Designing a nanobody against a Flavobacterium DUF2805 domain-containing protein

The target is a DUF2805 domain-containing protein from Flavobacterium: MRKSKRPEISSAQTARVKKLALEERNPFEAIKKEFGFSEQEIIEIMKTLLKPDPFEVWRKKAVAAKPKPKAPKIDDFDEDLDGKYYIKNKF

The starting nanobody, numbered sequentially along the chain: DVQLVESGGGLVQPGGSLRLSCAASESGFARGNNAWYRQGPGEQRELVAVIARNDALVYADSVKGRFTISRDNAKNMVYLLMSNLRPEDTAVYYCNRLSSRPWGQGTQVTVSS

This is the structural model for those sequences.
Amino acid sequence: MRKSKRPEISSAQTARVKKLALEERNPFEAIKKEFGFSEQEIIEIMKTLLKPDPFEVWRKKAVAAKPKPKAPKIDDFDEDLDGKYYIKNKF
Amino acid sequence: DVQLVESGGGLVQPGGSLRLSCAASESGFARGNNAWYRQGPGEQRELVAVIARNDALVYADSVKGRFTISRDNAKNMVYLLMSNLRPEDTAVYYCNRLSSRPWGQGTQVTVSS
């Protein structure tokens, strides 16, 4: 169940965000999963955590490394686009 | 439209402390991903501290160990406790939802020896 609580939620997580941003293959997904920041929020955070030149290098790599969806999104197939009746029944 | 009112700024000596407050017209504002920014004389606005929806904290290197961001969801307030202030911390300080507009008027912090 998703009701686990953490009364000891750590406070200064700056190093953790920076580690995920620099070491993970998919930094946006990793940081979003752990902290709930959006891509735009992550970019703004990293702009303050890195000096300007390393930030631009990081940003270009991170944006280019965004994964494509592992599978097609179901909602892309639930309309009359290609007429797949079985996609509709999935609801 | 969200209105933001920063307060608590003032003139302090180096090494002093201040607590800034952020009030917002939107209810539930304090529960979001919130941040403090500052803009020094002739400088661009920079992010200083973040408190995430899950209470994780992120700080700029220039203020880590000296500043603490916090919130009170019941009062819908976000705070920035600034300790061991330095002249370099002189700036107008703004609060906002992270990556959001518009800005409030800010609150001036001046650290002068």

All structures and outcomes here are computed predictions, untested by experiment.

The first candidate changes the binder's leucine 57 to serine and serine 99 to tyrosine. Leu57 grazes the target's Gln13 and Thr14, while Ser99 rests against its Gln40 and Glu41 and hydrogen-bonds to Glu44. How do these mutations change predicted affinity?

Result: They probably lower it sharply, leaving no reliable binding arrangement. Tyrosine may be too bulky at 99, but either mutation could be responsible. The starting sequence remains the working design.

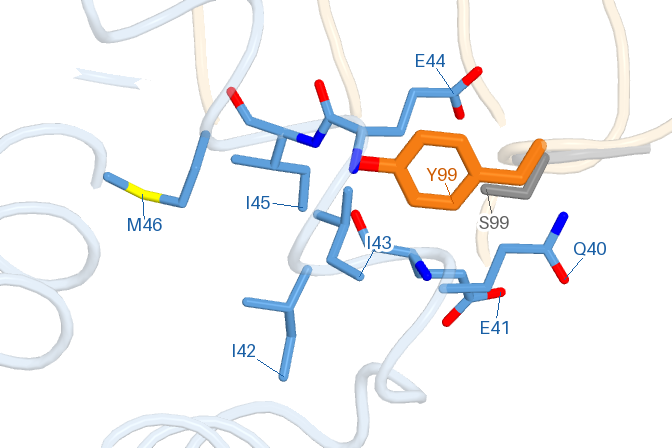
Serine 99 to tyrosine, overlaid on the earlier pose near target Gln40, Glu41 and Glu44, with the old side chain gray, the new one orange and the target blue. Only one of the repeated predictions is pictured each time, with dashes for its possible hydrogen bonds; some don't hold up in repeat predictions, and the text doesn't count them.

Would leucine 57 to phenylalanine, with tyrosine 59 to valine, tighten or loosen the modelled grip? Leu57 brushes the target's Gln13 and Thr14, and Tyr59 makes a backbone hydrogen bond to Thr14.

Result: Loosen it greatly. The binder's placement becomes uncertain. Valine keeps the backbone atoms needed for that bond, so the contacts offer no clear explanation.

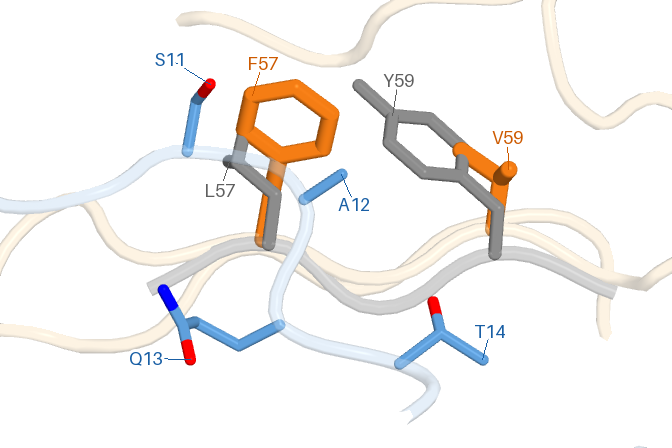
Leucine 57 to phenylalanine and tyrosine 59 to valine, overlaid on the earlier pose near target Gln13 and Thr14.

Leu98, in the binder's CDR3 loop, nestles against the target's Phe37, Glu41 and Ile45. Weaker or stronger in prediction: the binder with leucine 98 to tyrosine?

Result: Much weaker, with no convincing complex. Leucine suits the nonpolar Phe37 and Ile45, and a larger ring tipped with a hydroxyl probably fits them poorly.

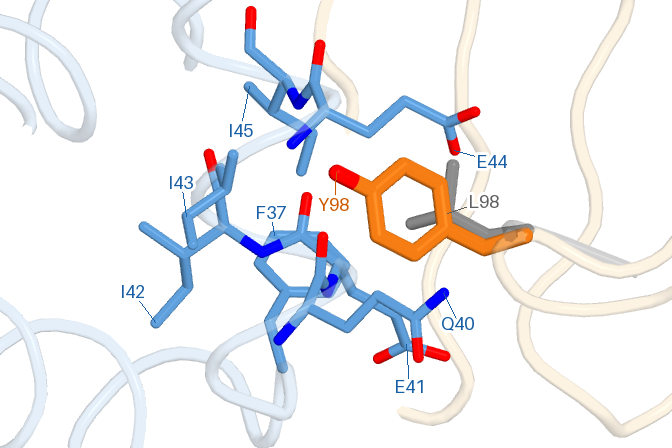
Leucine 98 to tyrosine, overlaid on the earlier pose near target Phe37, Glu41 and Ile45.

Ser99 touches the target's Gln40 and Glu41 and hydrogen-bonds to Glu44 through both backbone and side chain. Is serine 99 to alanine expected to render the binder less effective?

Result: No, more effective, and this becomes the working design. Ala99 lies against the same target residues without the hydrogen bonds. A snug methyl group may serve better than a hydroxyl that must shed water to bind.

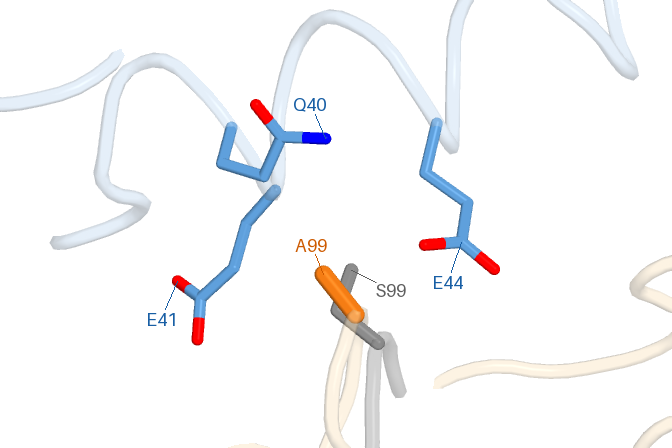
Serine 99 to alanine beside target Gln40, Glu41 and Glu44.

How do asparagine 33 to histidine, tyrosine 59 to glutamine and leucine 98 to histidine change predicted affinity? Asn33 touches the target's Phe37 and hydrogen-bonds to Glu41. Tyr59 bonds to target Thr14 through its backbone, and Leu98 covers target Phe37, Glu41 and Ile45.

Result: They probably lower it steeply, and no dependable pose emerges. The histidine rings may disrupt the fit around Phe37, though no mutation can be singled out.

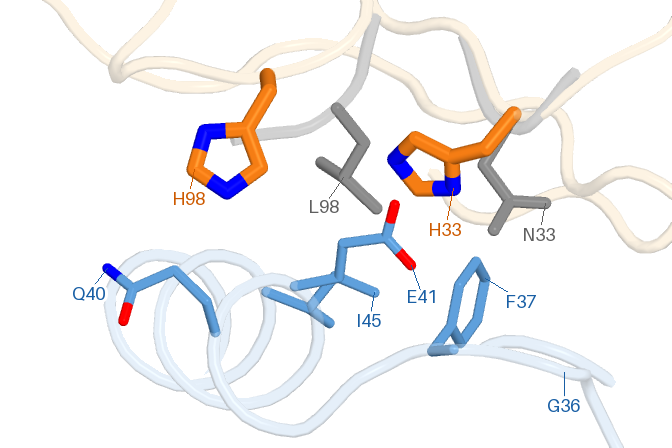
Leucine 98 to histidine and asparagine 33 to histidine, overlaid on the earlier pose near target Phe37, Glu41 and Ile45.

With Ala99 now next door, would leucine 98 to tyrosine tighten or loosen the modelled grip? The leucine still sits at the target's Phe37 and Ile45.

Result: Loosen it severely, again leaving the pose unresolved. The poor fit appears to belong to tyrosine itself, whether its neighbour is serine or alanine.

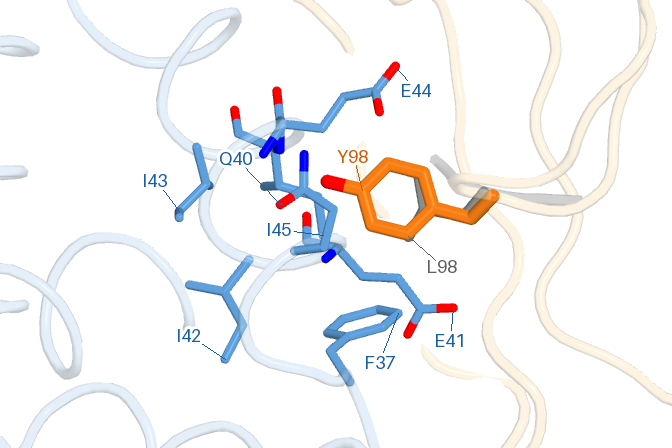
Leucine 98 to tyrosine, overlaid on the earlier pose near target Phe37, Glu41 and Ile45.

In the working design, Leu57 leans on the target's Ser10. Weaker or stronger in prediction: the binder with leucine 57 to isoleucine?

Result: Far weaker, with no trustworthy placement. Isoleucine branches closer to the backbone and may disturb the local shape of CDR2, but so modest a contact does not explain so large a loss.

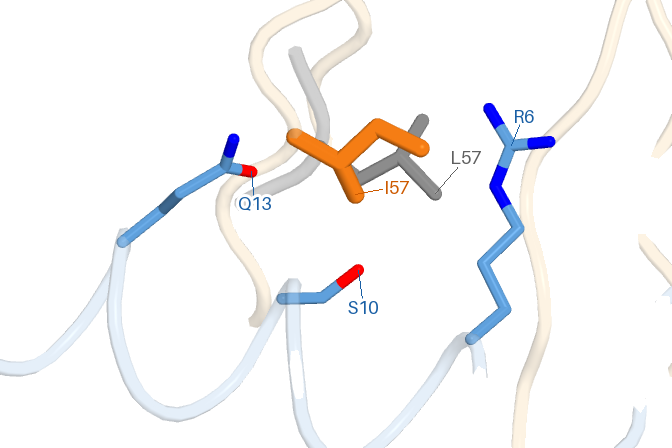
Leucine 57 to isoleucine beside target Arg6, Ser10 and Gln13.

Are arginine 53 to serine and asparagine 54 to isoleucine expected to render the binder less effective? Arg53 has no lasting contact with the target, and Asn54 hydrogen-bonds to the backbone of target Glu34.

Result: No, more effective, and both join the working design. Ile54 gives up the hydrogen bond and settles against target Phe35, while Ser53 stays uninvolved. Covering that aromatic ring plausibly helps, although the mutations are not tested separately.

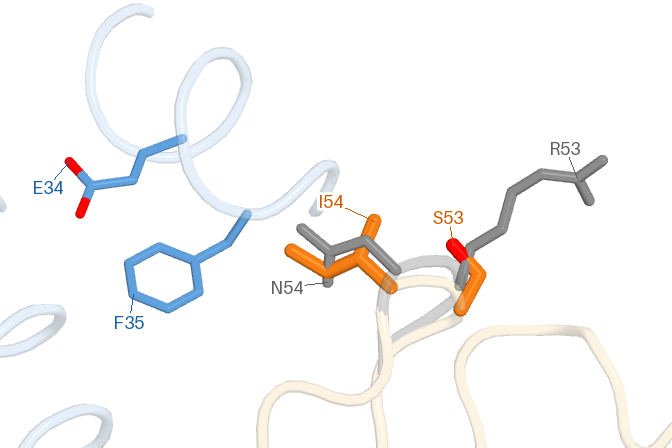
Asparagine 54 to isoleucine and arginine 53 to serine, with target Glu34 and Phe35.

The binder's Ala56 also touches target Phe35. How does alanine 56 to threonine change predicted affinity?

Result: It probably lowers it greatly, and the complex becomes uncertain. There may be too little room beside the ring for a branched side chain.

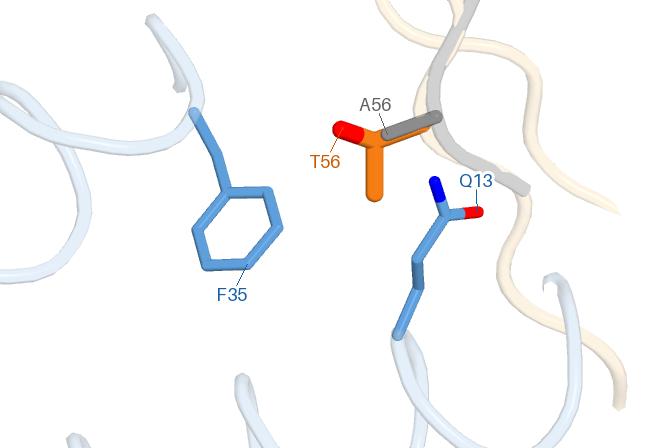
Alanine 56 to threonine beside target Gln13 and Phe35.

Would tyrosine 59 to phenylalanine, with leucine 98 to alanine, tighten or loosen the modelled grip? Tyr59 now touches the target's Ser10 as well as bonding to Thr14. Leu98 meets target Phe37, Glu41, Glu44 and Ile45.

Result: Loosen it drastically, with no credible docking. Alanine probably leaves a gap where leucine sat, though the lost hydroxyl at 59 may also matter.

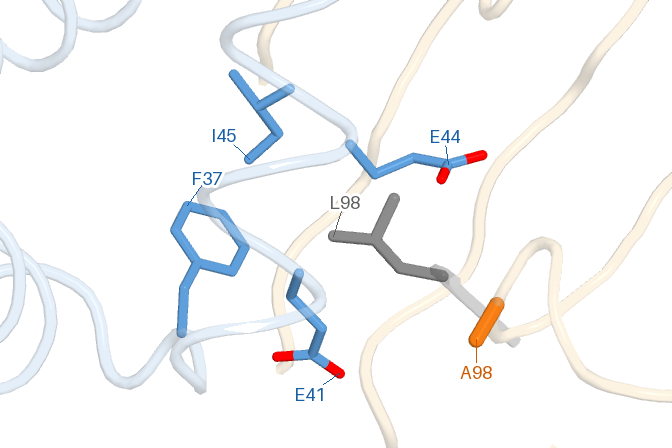
Leucine 98 to alanine, overlaid on the earlier pose near target Phe37, Glu41, Glu44 and Ile45.

Asn33, in CDR1, touches the target's Phe37 and hydrogen-bonds to Glu41 and the backbone of Gly36. Weaker or stronger in prediction: the binder with asparagine 33 to leucine?

Result: Much weaker, with no settled pose. Leucine is similar in size, but its side chain cannot hydrogen-bond, which likely leaves those polar target groups without a partner.

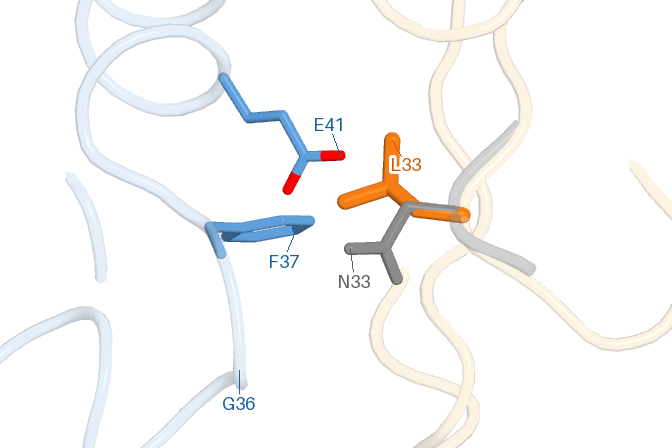
Asparagine 33 to leucine, overlaid on the earlier pose near target Gly36, Phe37 and Glu41.

Are arginine 31 to tyrosine, isoleucine 54 to aspartate and alanine 99 to serine expected to render the binder less effective? Arg31 makes no consistent contact, Ile54 covers target Phe35, and Ala99 meets target Gln40, Glu41 and Glu44.

Result: Yes, far less effective, with no reliable complex. Serine undoes an earlier gain, and aspartate would put a negative charge near the target's Phe35 and acidic Glu34. Each mutation's share is unknown.

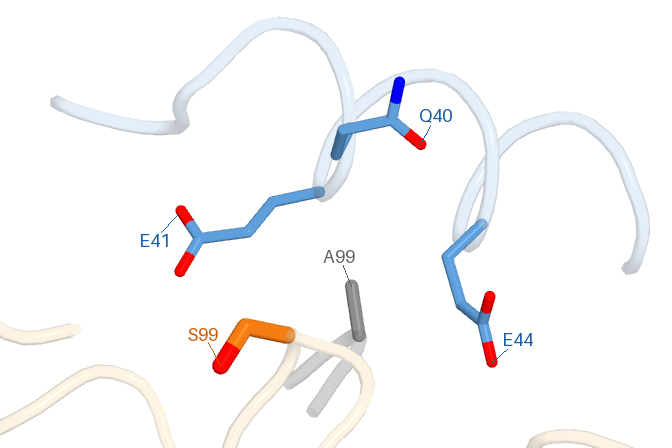
Alanine 99 to serine, overlaid on the earlier pose near target Gln40, Glu41 and Glu44.

How do alanine 30 to serine, valine 58 to isoleucine and tyrosine 59 to asparagine change predicted affinity? Ala30 does not regularly touch the target. Val58 meets the target's Thr14 and Leu49, while Tyr59 touches its Ser10 and makes a backbone bond to Thr14.

Result: They probably raise it, and all three enter the working design. Ile58 leaves Leu49 and contacts target Gln13, Thr14, Val17 and Phe37. Asn59 keeps the backbone bond and adds a hydrogen bond to Ser10, while Ser30 stays clear. Fuller packing and the new bond may both contribute.

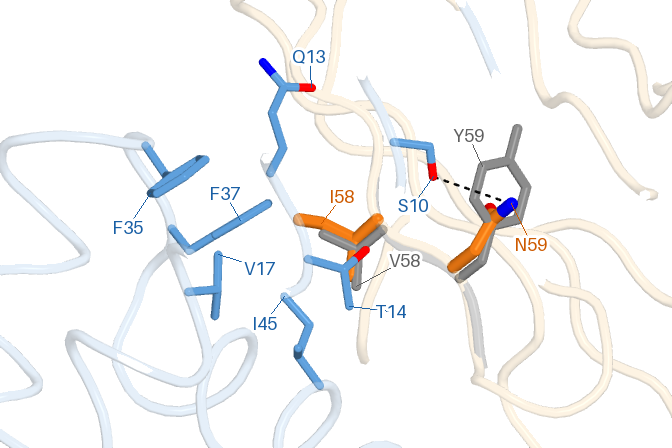
Valine 58 to isoleucine and tyrosine 59 to asparagine among target Ser10, Gln13, Thr14, Val17 and Phe37.

Would asparagine 33 to tyrosine, leucine 57 to arginine and alanine 99 to phenylalanine tighten or loosen the modelled grip? Asn33 touches target Phe37 and bonds to Glu41. Leu57 touches target Ser10 and makes a backbone bond to Gln13, and Ala99 meets target Gln40, Glu41 and Glu44.

Result: Loosen it greatly, leaving the binder without a clear position. Every replacement is larger, so crowding is plausible, but its source cannot be isolated.

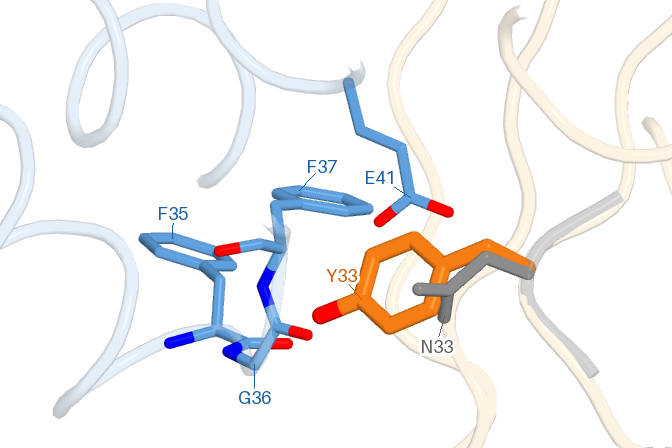
Asparagine 33 to tyrosine, overlaid on the earlier pose near target Gly36, Phe37 and Glu41.

Ala56 sits against the target's Phe35, and Asn59 hydrogen-bonds to its Ser10 and Thr14. Weaker or stronger in prediction: the binder with alanine 56 to valine and asparagine 59 to leucine?

Result: Far weaker, and the binder shifts. Val56 touches target Gln13 and Phe35, but Leu59 loses hold of the target and Ile58 parts from target Val17. Extra bulk at 56, as with threonine, and lost hydrogen bonds at 59 could each be the cause.

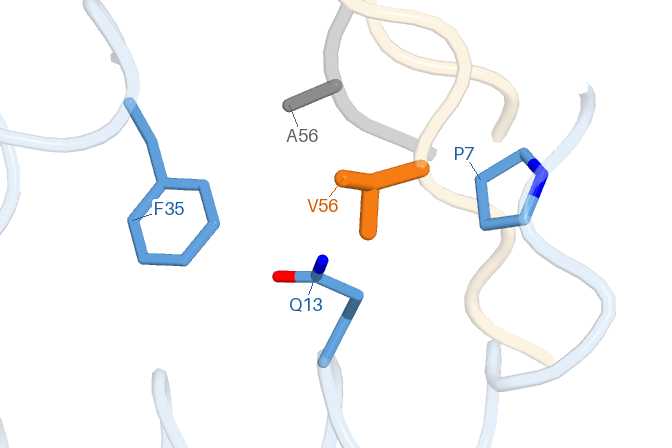
Alanine 56 to valine beside target Pro7, Gln13 and Phe35.

Are valine 50 to methionine and leucine 57 to aspartate expected to render the binder less effective? Val50 rests on target Phe37, while Leu57 touches target Ser10 and bonds to Gln13 through its backbone.

Result: Yes, much less effective, with no persuasive binding arrangement. Methionine may crowd Phe37, or aspartate may poorly replace the nonpolar leucine. The working design stands.

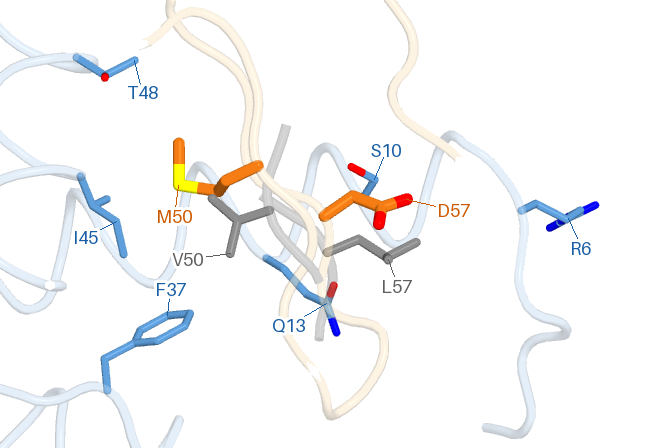
Leucine 57 to aspartate and valine 50 to methionine, with target Ser10, Gln13, Phe37 and Ile45.

The best design overall carries Ser30, Ser53, Ile54, Ile58, Asn59 and Ala99. Its interface is modelled confidently, and it is predicted to bind far better than the start.

Its sequence is: DVQLVESGGGLVQPGGSLRLSCAASESGFSRGNNAWYRQGPGEQRELVAVIASIDALINADSVKGRFTISRDNAKNMVYLLMSNLRPEDTAVYYCNRLASRPWGQGTQVTVSS

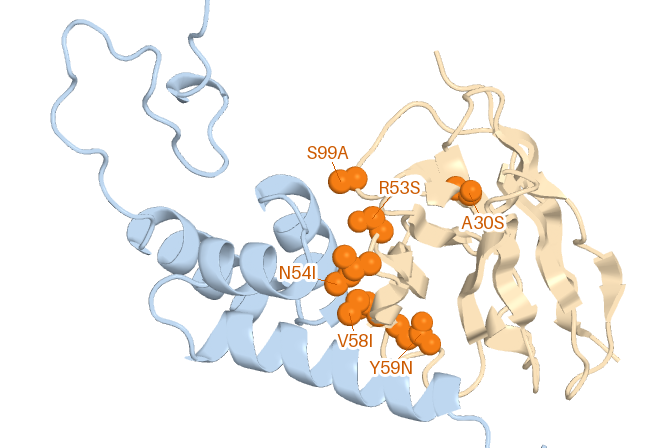
The final complex, with the target pale blue, the binder pale orange and side chains that differ from the start shown as orange spheres.

The predictions favor compact nonpolar side chains around the target's aromatic residues. The binder's Val50, Ala52, Ile58 and Leu98 surround target Phe37, while Ile54 and Ala56 cover target Phe35. In the framework, Leu47 lies against target Glu44, Ile45 and Thr48, and Thr68 meets target Arg6.

They also favor well-placed hydrogen bonds: binder Asn33 to target Glu41, Tyr37 to Glu44, Asn59 to Ser10, and the binder's backbone at 57 and 59 to target Gln13 and Thr14. At binder position 99, however, alanine is preferred to a hydrogen-bonding serine.

The clearest things to avoid in the binder, each tested alone, are leucine at 33, threonine at 56, isoleucine at 57 and tyrosine at 98. Large rings at 33 or 99 are suspect too, though tried only in combination. Every candidate that replaces Leu57 or Leu98 fares much worse, so the predictions favor keeping both.